Designing a minibinder against ThiS

This site on ThiS, a thiamine biosynthesis protein from Pseudomonadota, poses a problem of mixed chemistry. Its strands expose aromatic and other nonpolar side chains, while the loops around them carry arginines, glutamines and open backbone groups. A binder has to cover the oily surface without stranding the polar groups beside it. All structures and binding outcomes here come from computer prediction, not from measurement.

The target sequence is MANVVCAQRLGDVGPLEPATYRGETVRDVLDAAAVDYPRLKNYVLDDQGRVRKHVAIFVGGSMQPRETVLDTVLGDADDLYIMQALSGG

The 90-residue starting binder is DEEEEREIIKEGIEFFKDLLEELVERAREKHFSGRTRRIIERLIRIARRLLGSLIRKRAHGDINSAEAKRIIRKLAILLDKIDRLIDEAQ

Backbone model:
């Protein structure tokens, strides 16, 4: 179980207040959140399923490398915080 | 592990530089009350100082993991706050 929170710029796309989702990895949690927020994955991921370079993902308050973050295993208390630098990424 | 830390710092610098530049541009384009403008400008100055510190420390190899994580977290919070203030202003 992980809390997902998006920064202000993503306010129309993902949760601005913590929302809890199940998943073993960041990818699994994003997939679960996408059921409630169907535009979230398009804003976070490119056409090849990679994290867009104008997106930053924080796990447990720590920024993670874009290349590996989707496969990061989440602990039960981990928070997932998503920021975007540019609109539409 | 040390190589991963360097990559995170590099990605953070690139990300926050882009975000800060966008926020500065939006702040210049939008009209604010004098009080609100002073607050936003002060926060932008703090953000520039934090980002500059991160860039300088990376260039000199003087940054450790805990310090880098602290600066990156402060930047994330600060830039989101600036973004909220710009969006909320009339």
């Amino acid at each position: 179980m992980a809390n997902v929170v998006c920064a202000q710029r993503l306010g129309d796309v993902g949760p601005l207040e913590p929302a809890t989702y199940r998943g073993e990895t960041v990818r699994d949690v994003l997939d679960a959140a996408a059921v409630d927020y169907p535009r979230l994955k398009n804003y976070v991921l490119d056409d090849q399923g990679r994290v867009r370079k104008h997106v930053a993902i924080f796990v447990g308050g720590s920024m993670q490398p874009r290349e590996t973050v989707l496969d990061t295993v989440l602990g039960d208390a981990d928070d997932l915080y998503i920021m975007q630098a540019l609109s539409g990424g | 592990d040390e190589e991963e830390e360097r990559e995170i710092i590099k990605e953070g610098i690139e990300f926050f530089k882009d975000l800060l530049e966008e926020l500065v541009e939006r702040a210049r384009e939008k009209h604010f009350s004098g009080r609100t403008r002073r607050i936003i400008e002060r926060l932008i100055r703090i953000a520039r100082r934090l980002l500059g510190s991160l860039i300088r420390k990376r260039a000199h190899g003087d940054i450790n993991s805990a310090e880098a994580k602290r600066i990156i977290r402060k930047l994330a919070i600060l830039l989101d706050k600036i973004d909220r203030l710009i969006d909320e202003a009339q």

The binder meets the target with its first and third helices. Every replacement is in the binder, and each mutant is made from and compared with the current lead, initially the starting design.

The first mutant combines F to L at position 15, L to F at position 23, K to E at position 69 and D to E at position 80. It is predicted to bind far worse. In the lead, binder F15 lies against target H54, V55, A56, M83, Q84 and A85, but the mutant cannot be placed reliably. A smaller leucine may underfill that patch, although any of the four replacements could be responsible.

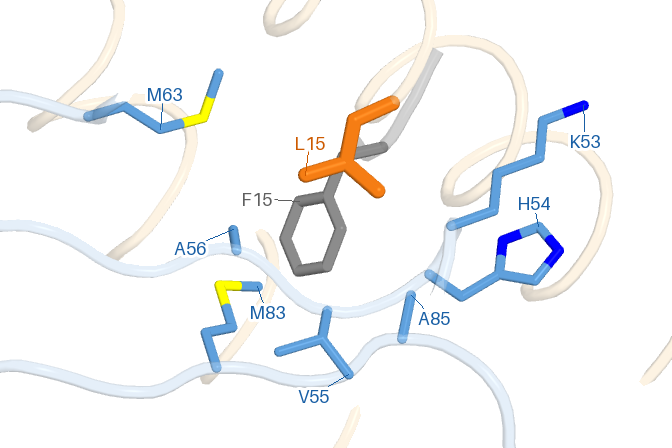
F to L at position 15 near target H54, A56 and M83, with the old side chain gray, the new one orange and target residues blue. These views use one predicted model apiece and draw its polar contacts as dashes; a bond that most other predictions lack is treated as absent in the text.

With D to N at position 80, in the third helix, the design is predicted to bind better. Like the aspartate, binder N80 rests on target A7 and hydrogen-bonds to the backbone of Q8, but it also hydrogen-bonds to target Y81. An amide keeps nearly the same shape, sheds the charge and can donate hydrogen bonds, which probably suits this spot. This mutant becomes the current lead.

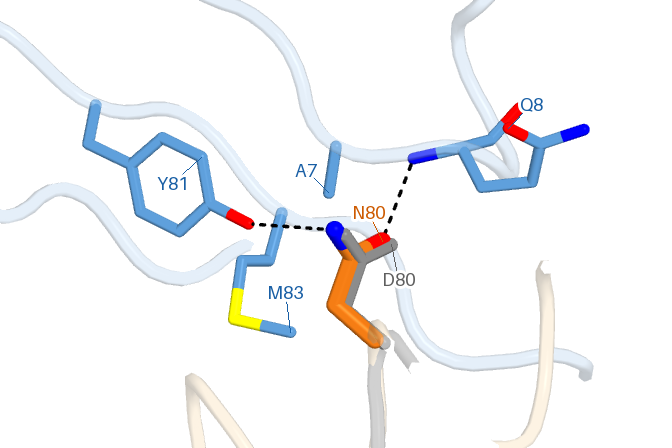
D to N at position 80 with target A7, Q8, Y81 and M83.

The next mutant, A to W at position 76, is predicted to bind far worse. Binder A76 sits against target F58, and with tryptophan there the model finds no dependable arrangement. The helix likely passes too close to the target to admit a large ring.

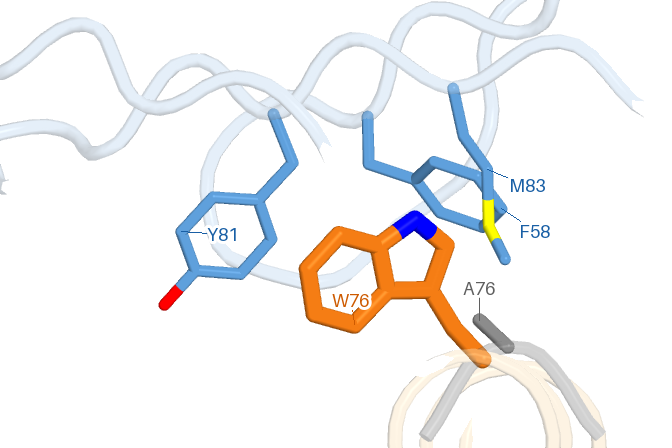
A to W at position 76 with target F58, Y81 and M83.

E to Y at position 22 leaves predicted binding about the same. This first-helix residue gives up its contact with target L86 to lean on and hydrogen-bond with target R9. The exchange appears even, and the lead is unchanged.

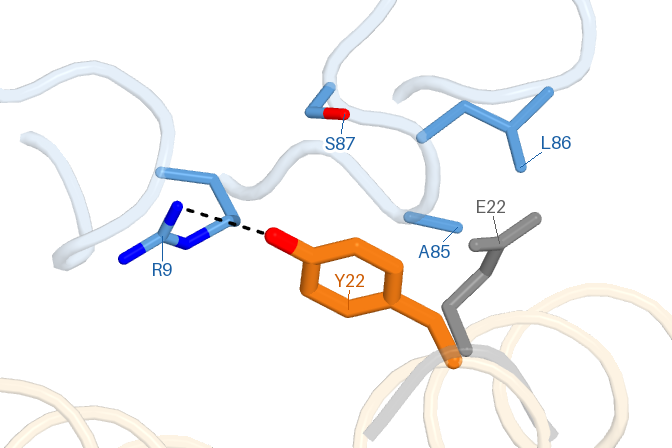
E to Y at position 22 with target R9, A85, L86 and S87.

A mutant pairing I to Y at position 8 with E to Q at position 11 is predicted to bind far worse. Binder I8 touches target M63 and P65, whereas the tyrosine keeps only M63, and binder E4 also loses P65. Binder Q11 retains the hydrogen bond to the backbone of target R66 but trades the salt bridge with that residue for a hydrogen bond to target E67. This pair alone cannot tell us which change is costly.

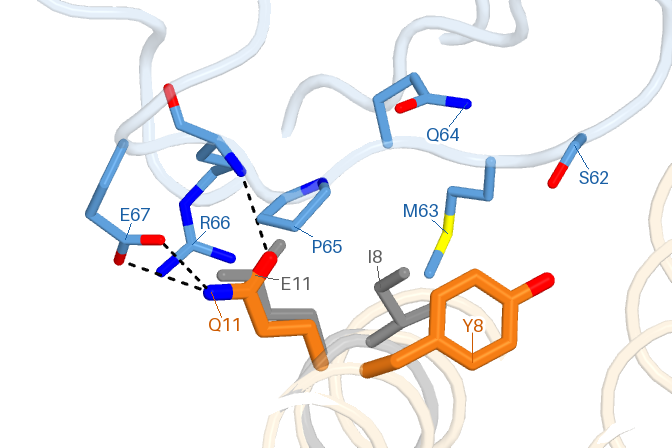
I to Y at position 8 and E to Q at position 11 with target M63, P65, R66 and E67.

After E to M at position 4, the design is predicted to bind worse. Both side chains lie against target P65, so the contacts do not explain the loss. One possibility is that glutamate helps stabilize the start of the helix, where negative charge is generally favorable.

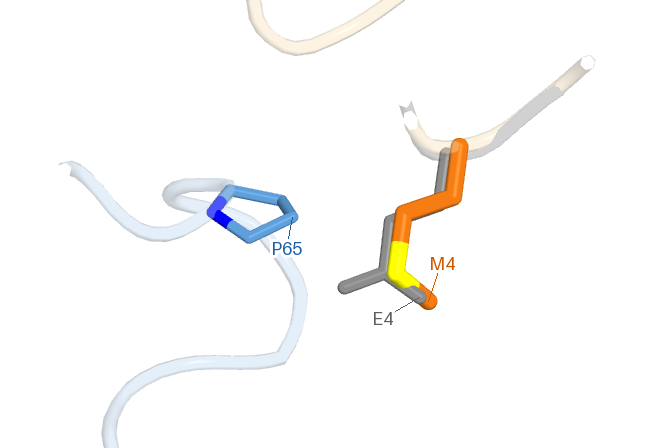
E to M at position 4 with target P65.

Another mutant carries F to Y at position 15, K to R at position 69, R to K at position 84 and D to E at position 87. It is predicted to bind far worse, and its placement becomes uncertain. Each change looks conservative, but Y15 brings a hydroxyl to the patch that binder F15 covers, while binder R84 and D87 both normally touch target Q8. Either region could be disturbed.

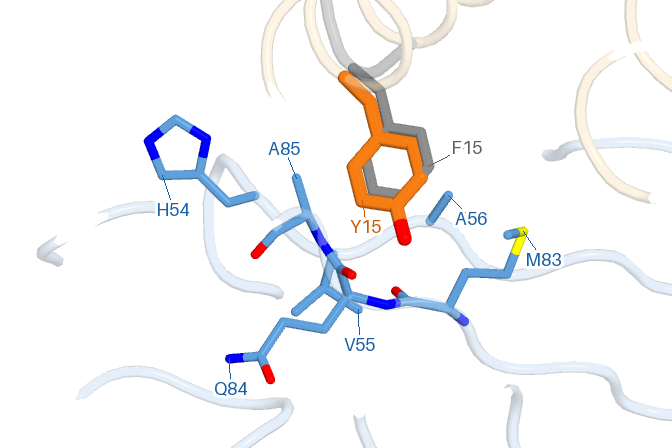
F to Y at position 15, overlaid on the earlier design's pose, with target H54, A56, M83 and A85.

Combining E to I at position 4, E to Y at position 14, R to Y at position 73 and D to E at position 83 gives a design predicted to bind worse. Binder I4 only grazes target P65, and Y14 finds no lasting partner. Binder Y73 rests on target G61 without the arginine's backbone hydrogen bond, while binder E83 preserves the salt bridge to target R9. The loss agrees with the earlier result at position 4 but cannot be pinned on it.

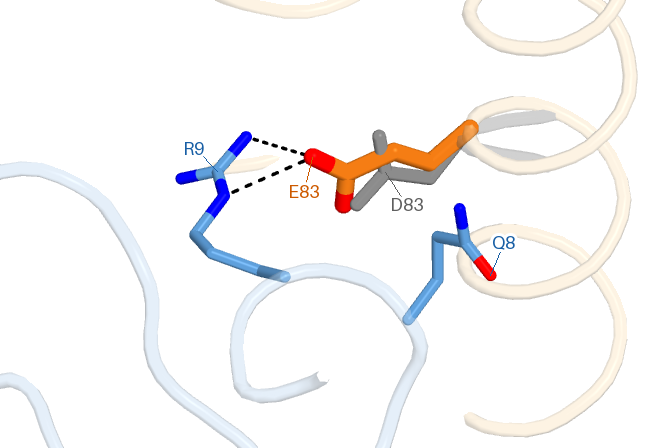
D to E at position 83 with target Q8 and R9.

The mutant with E to Q at position 11 and R to W at position 73 is predicted to bind better. Binder Q11 again swaps the salt bridge with target R66 for a hydrogen bond to E67. At position 73, a hydrogen bond to the backbone of target G61 gives way to an indole lying against target F58, G61 and Y81. Covering those aromatic residues is a plausible source of gain, though neither replacement is tested alone. Both pass into the new lead.

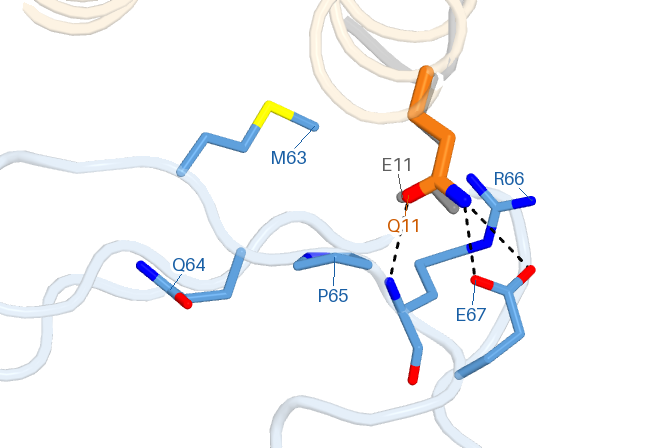
E to Q at position 11 with target P65, R66 and E67.

F to Y at position 15 together with D to K at position 18 is predicted to bind far worse. In the lead, binder D18 hydrogen-bonds to target H54 and touches S87; the mutant has no reliable position on the target. Suspicion falls on position 15 again, but reversing the neighboring charge could also be to blame.

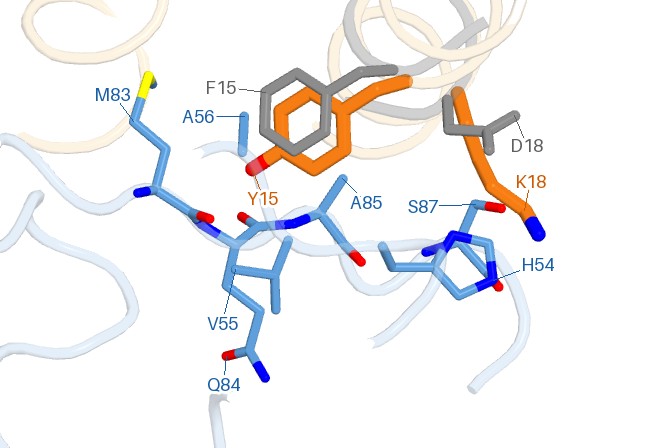
F to Y at position 15 and D to K at position 18, overlaid on the earlier design's pose, with target H54, M83 and S87.

A mutant with A to L at position 76 and D to W at position 83 is predicted to bind far worse. Binder A76 and D83 ordinarily meet target F58 and Q8, respectively, and enlarging both leaves no trustworthy complex. Crowding at position 76 would fit the earlier tryptophan result, though position 83 may contribute.

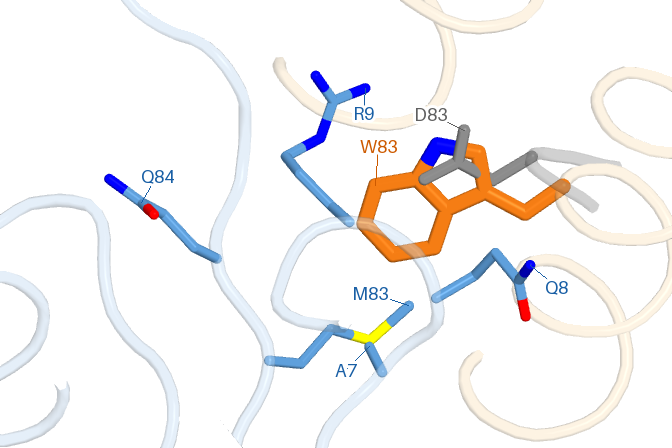
D to W at position 83 with target A7, Q8 and R9.

Predicted binding is essentially unchanged by E to F at position 22 with L to E at position 23. Both old residues only brush the target. Binder F22 now lies against target R9 and S87, and binder E23 forms a salt bridge with R9. Such contacts may be too exposed to water to be worth much, and the lead stays.

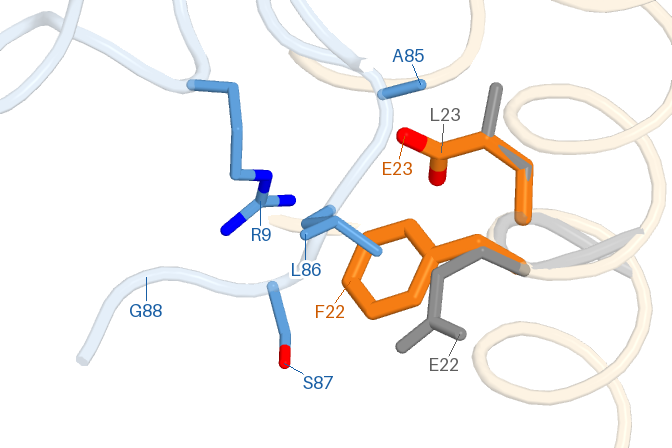
E to F at position 22 and L to E at position 23 with target R9, L86 and S87.

The following mutant has Q to A at position 11, F to I at position 16, E to D at position 22 and K to Q at position 69. It is predicted to bind about as well as the lead. Binder A11 loses the hydrogen bonds to target R66 and E67, and binder I16 loses a faint contact with target F58. Meanwhile, binder D22 pairs with target R9, and binder Q69 settles on target S62 and M63, hydrogen-bonding to the latter's backbone. Gains and losses may cancel, and nothing is carried forward.

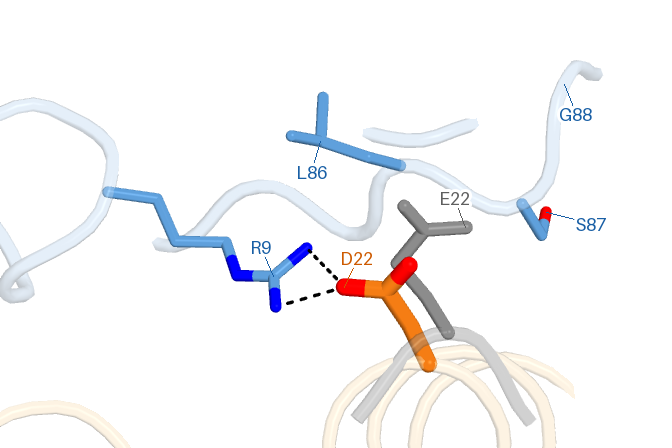
E to D at position 22 with target R9, L86 and S87.

On its own, I to Y at position 8 is predicted to bind far worse. As before, the tyrosine keeps target M63, while both it and binder E4 lose target P65. Because the lead already has Q11, the damage here belongs to position 8. A compact, branched side chain probably fits against this loop better than a long, flat ring.

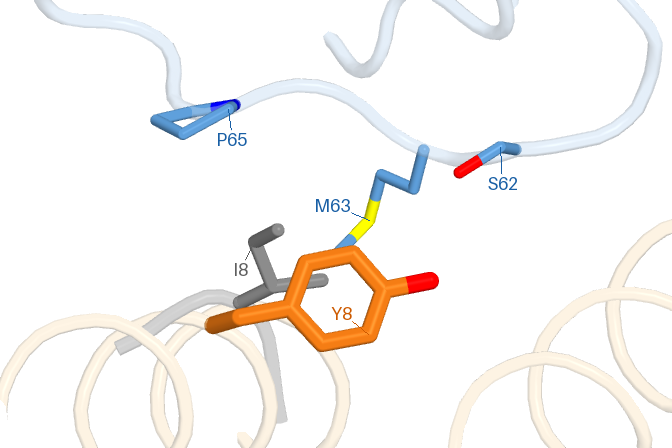
I to Y at position 8 with target S62, M63 and P65.

A mutant combining E to N at position 22, R to E at position 26, K to Q at position 69 and I to L at position 72 is predicted to bind better. Binder R26 places a positive charge near target R9, and E26 turns that likely repulsion into a salt bridge. Binder N22 and Q69, replacing residues that hardly touch the target, hydrogen-bond to the backbones of target A85 and M63, respectively. Binder L72 keeps target M63 but leaves F58, which binder F16 now contacts along with target M83. The credit cannot be divided, and all four replacements enter the lead.

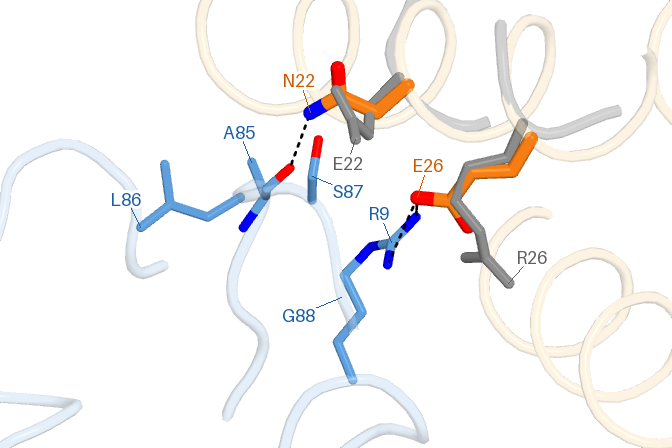
E to N at position 22 and R to E at position 26 with target R9, A85 and L86.

With Q to I at position 69 and W to A at position 73, the design is predicted to bind worse. Binder I69 cannot make the side-chain hydrogen bond to target M63, and binder A73 is too short to reach target F58 and Y81. Binder L72 also loses target M63. The result suggests that at least one of the replaced residues matters, and the lead is retained.

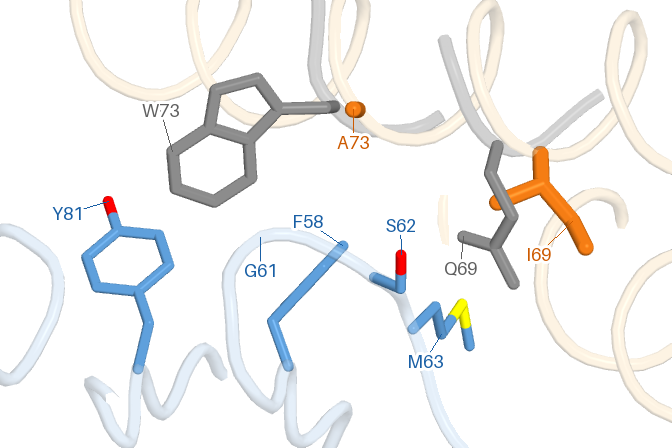
Q to I at position 69 and W to A at position 73 with target F58, G61, M63 and Y81.

The best design overall therefore carries the replacements Q11, N22, E26, Q69, L72, W73 and N80. It is predicted to bind far better than the starting design, with a confidently modelled interface.

Its sequence is DEEEEREIIKQGIEFFKDLLENLVEEAREKHFSGRTRRIIERLIRIARRLLGSLIRKRAHGDINSAEAQRILWKLAILLNKIDRLIDEAQ

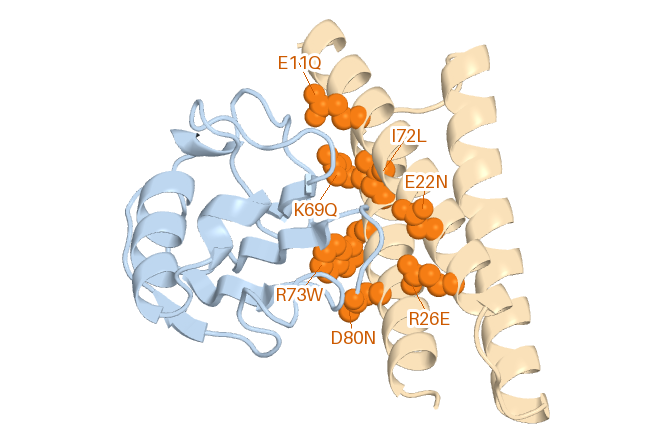
The final complex, with the target pale blue, the binder pale orange and side chains that differ from the start as orange spheres.

Against this target, the predictions favor nonpolar side chains sized to their sites. Binder I8 fits target M63 and P65, F15 covers the patch around target A56 and M83, and W73 spans target F58 and Y81, with the small A76 nearby. Single replacements argue against tyrosine at binder position 8, tryptophan at 76 and methionine in place of E4. Every mutant altering F15 is predicted to bind far worse, though each carries other changes.

Around that center, the predictions favor neutral amides and complementary charge. Binder N80, which links target Q8 and Y81, is the one gain isolated by a single replacement. Binder Q11, N22 and Q69 reach loop backbone, while binder E26 and D83 pair with target R9, but their support comes only from combinations, and position 22 tolerates varied chemistry. The modelled interface suggests avoiding positive charge beside target R9 and extra bulk where the helices already lie close to the target.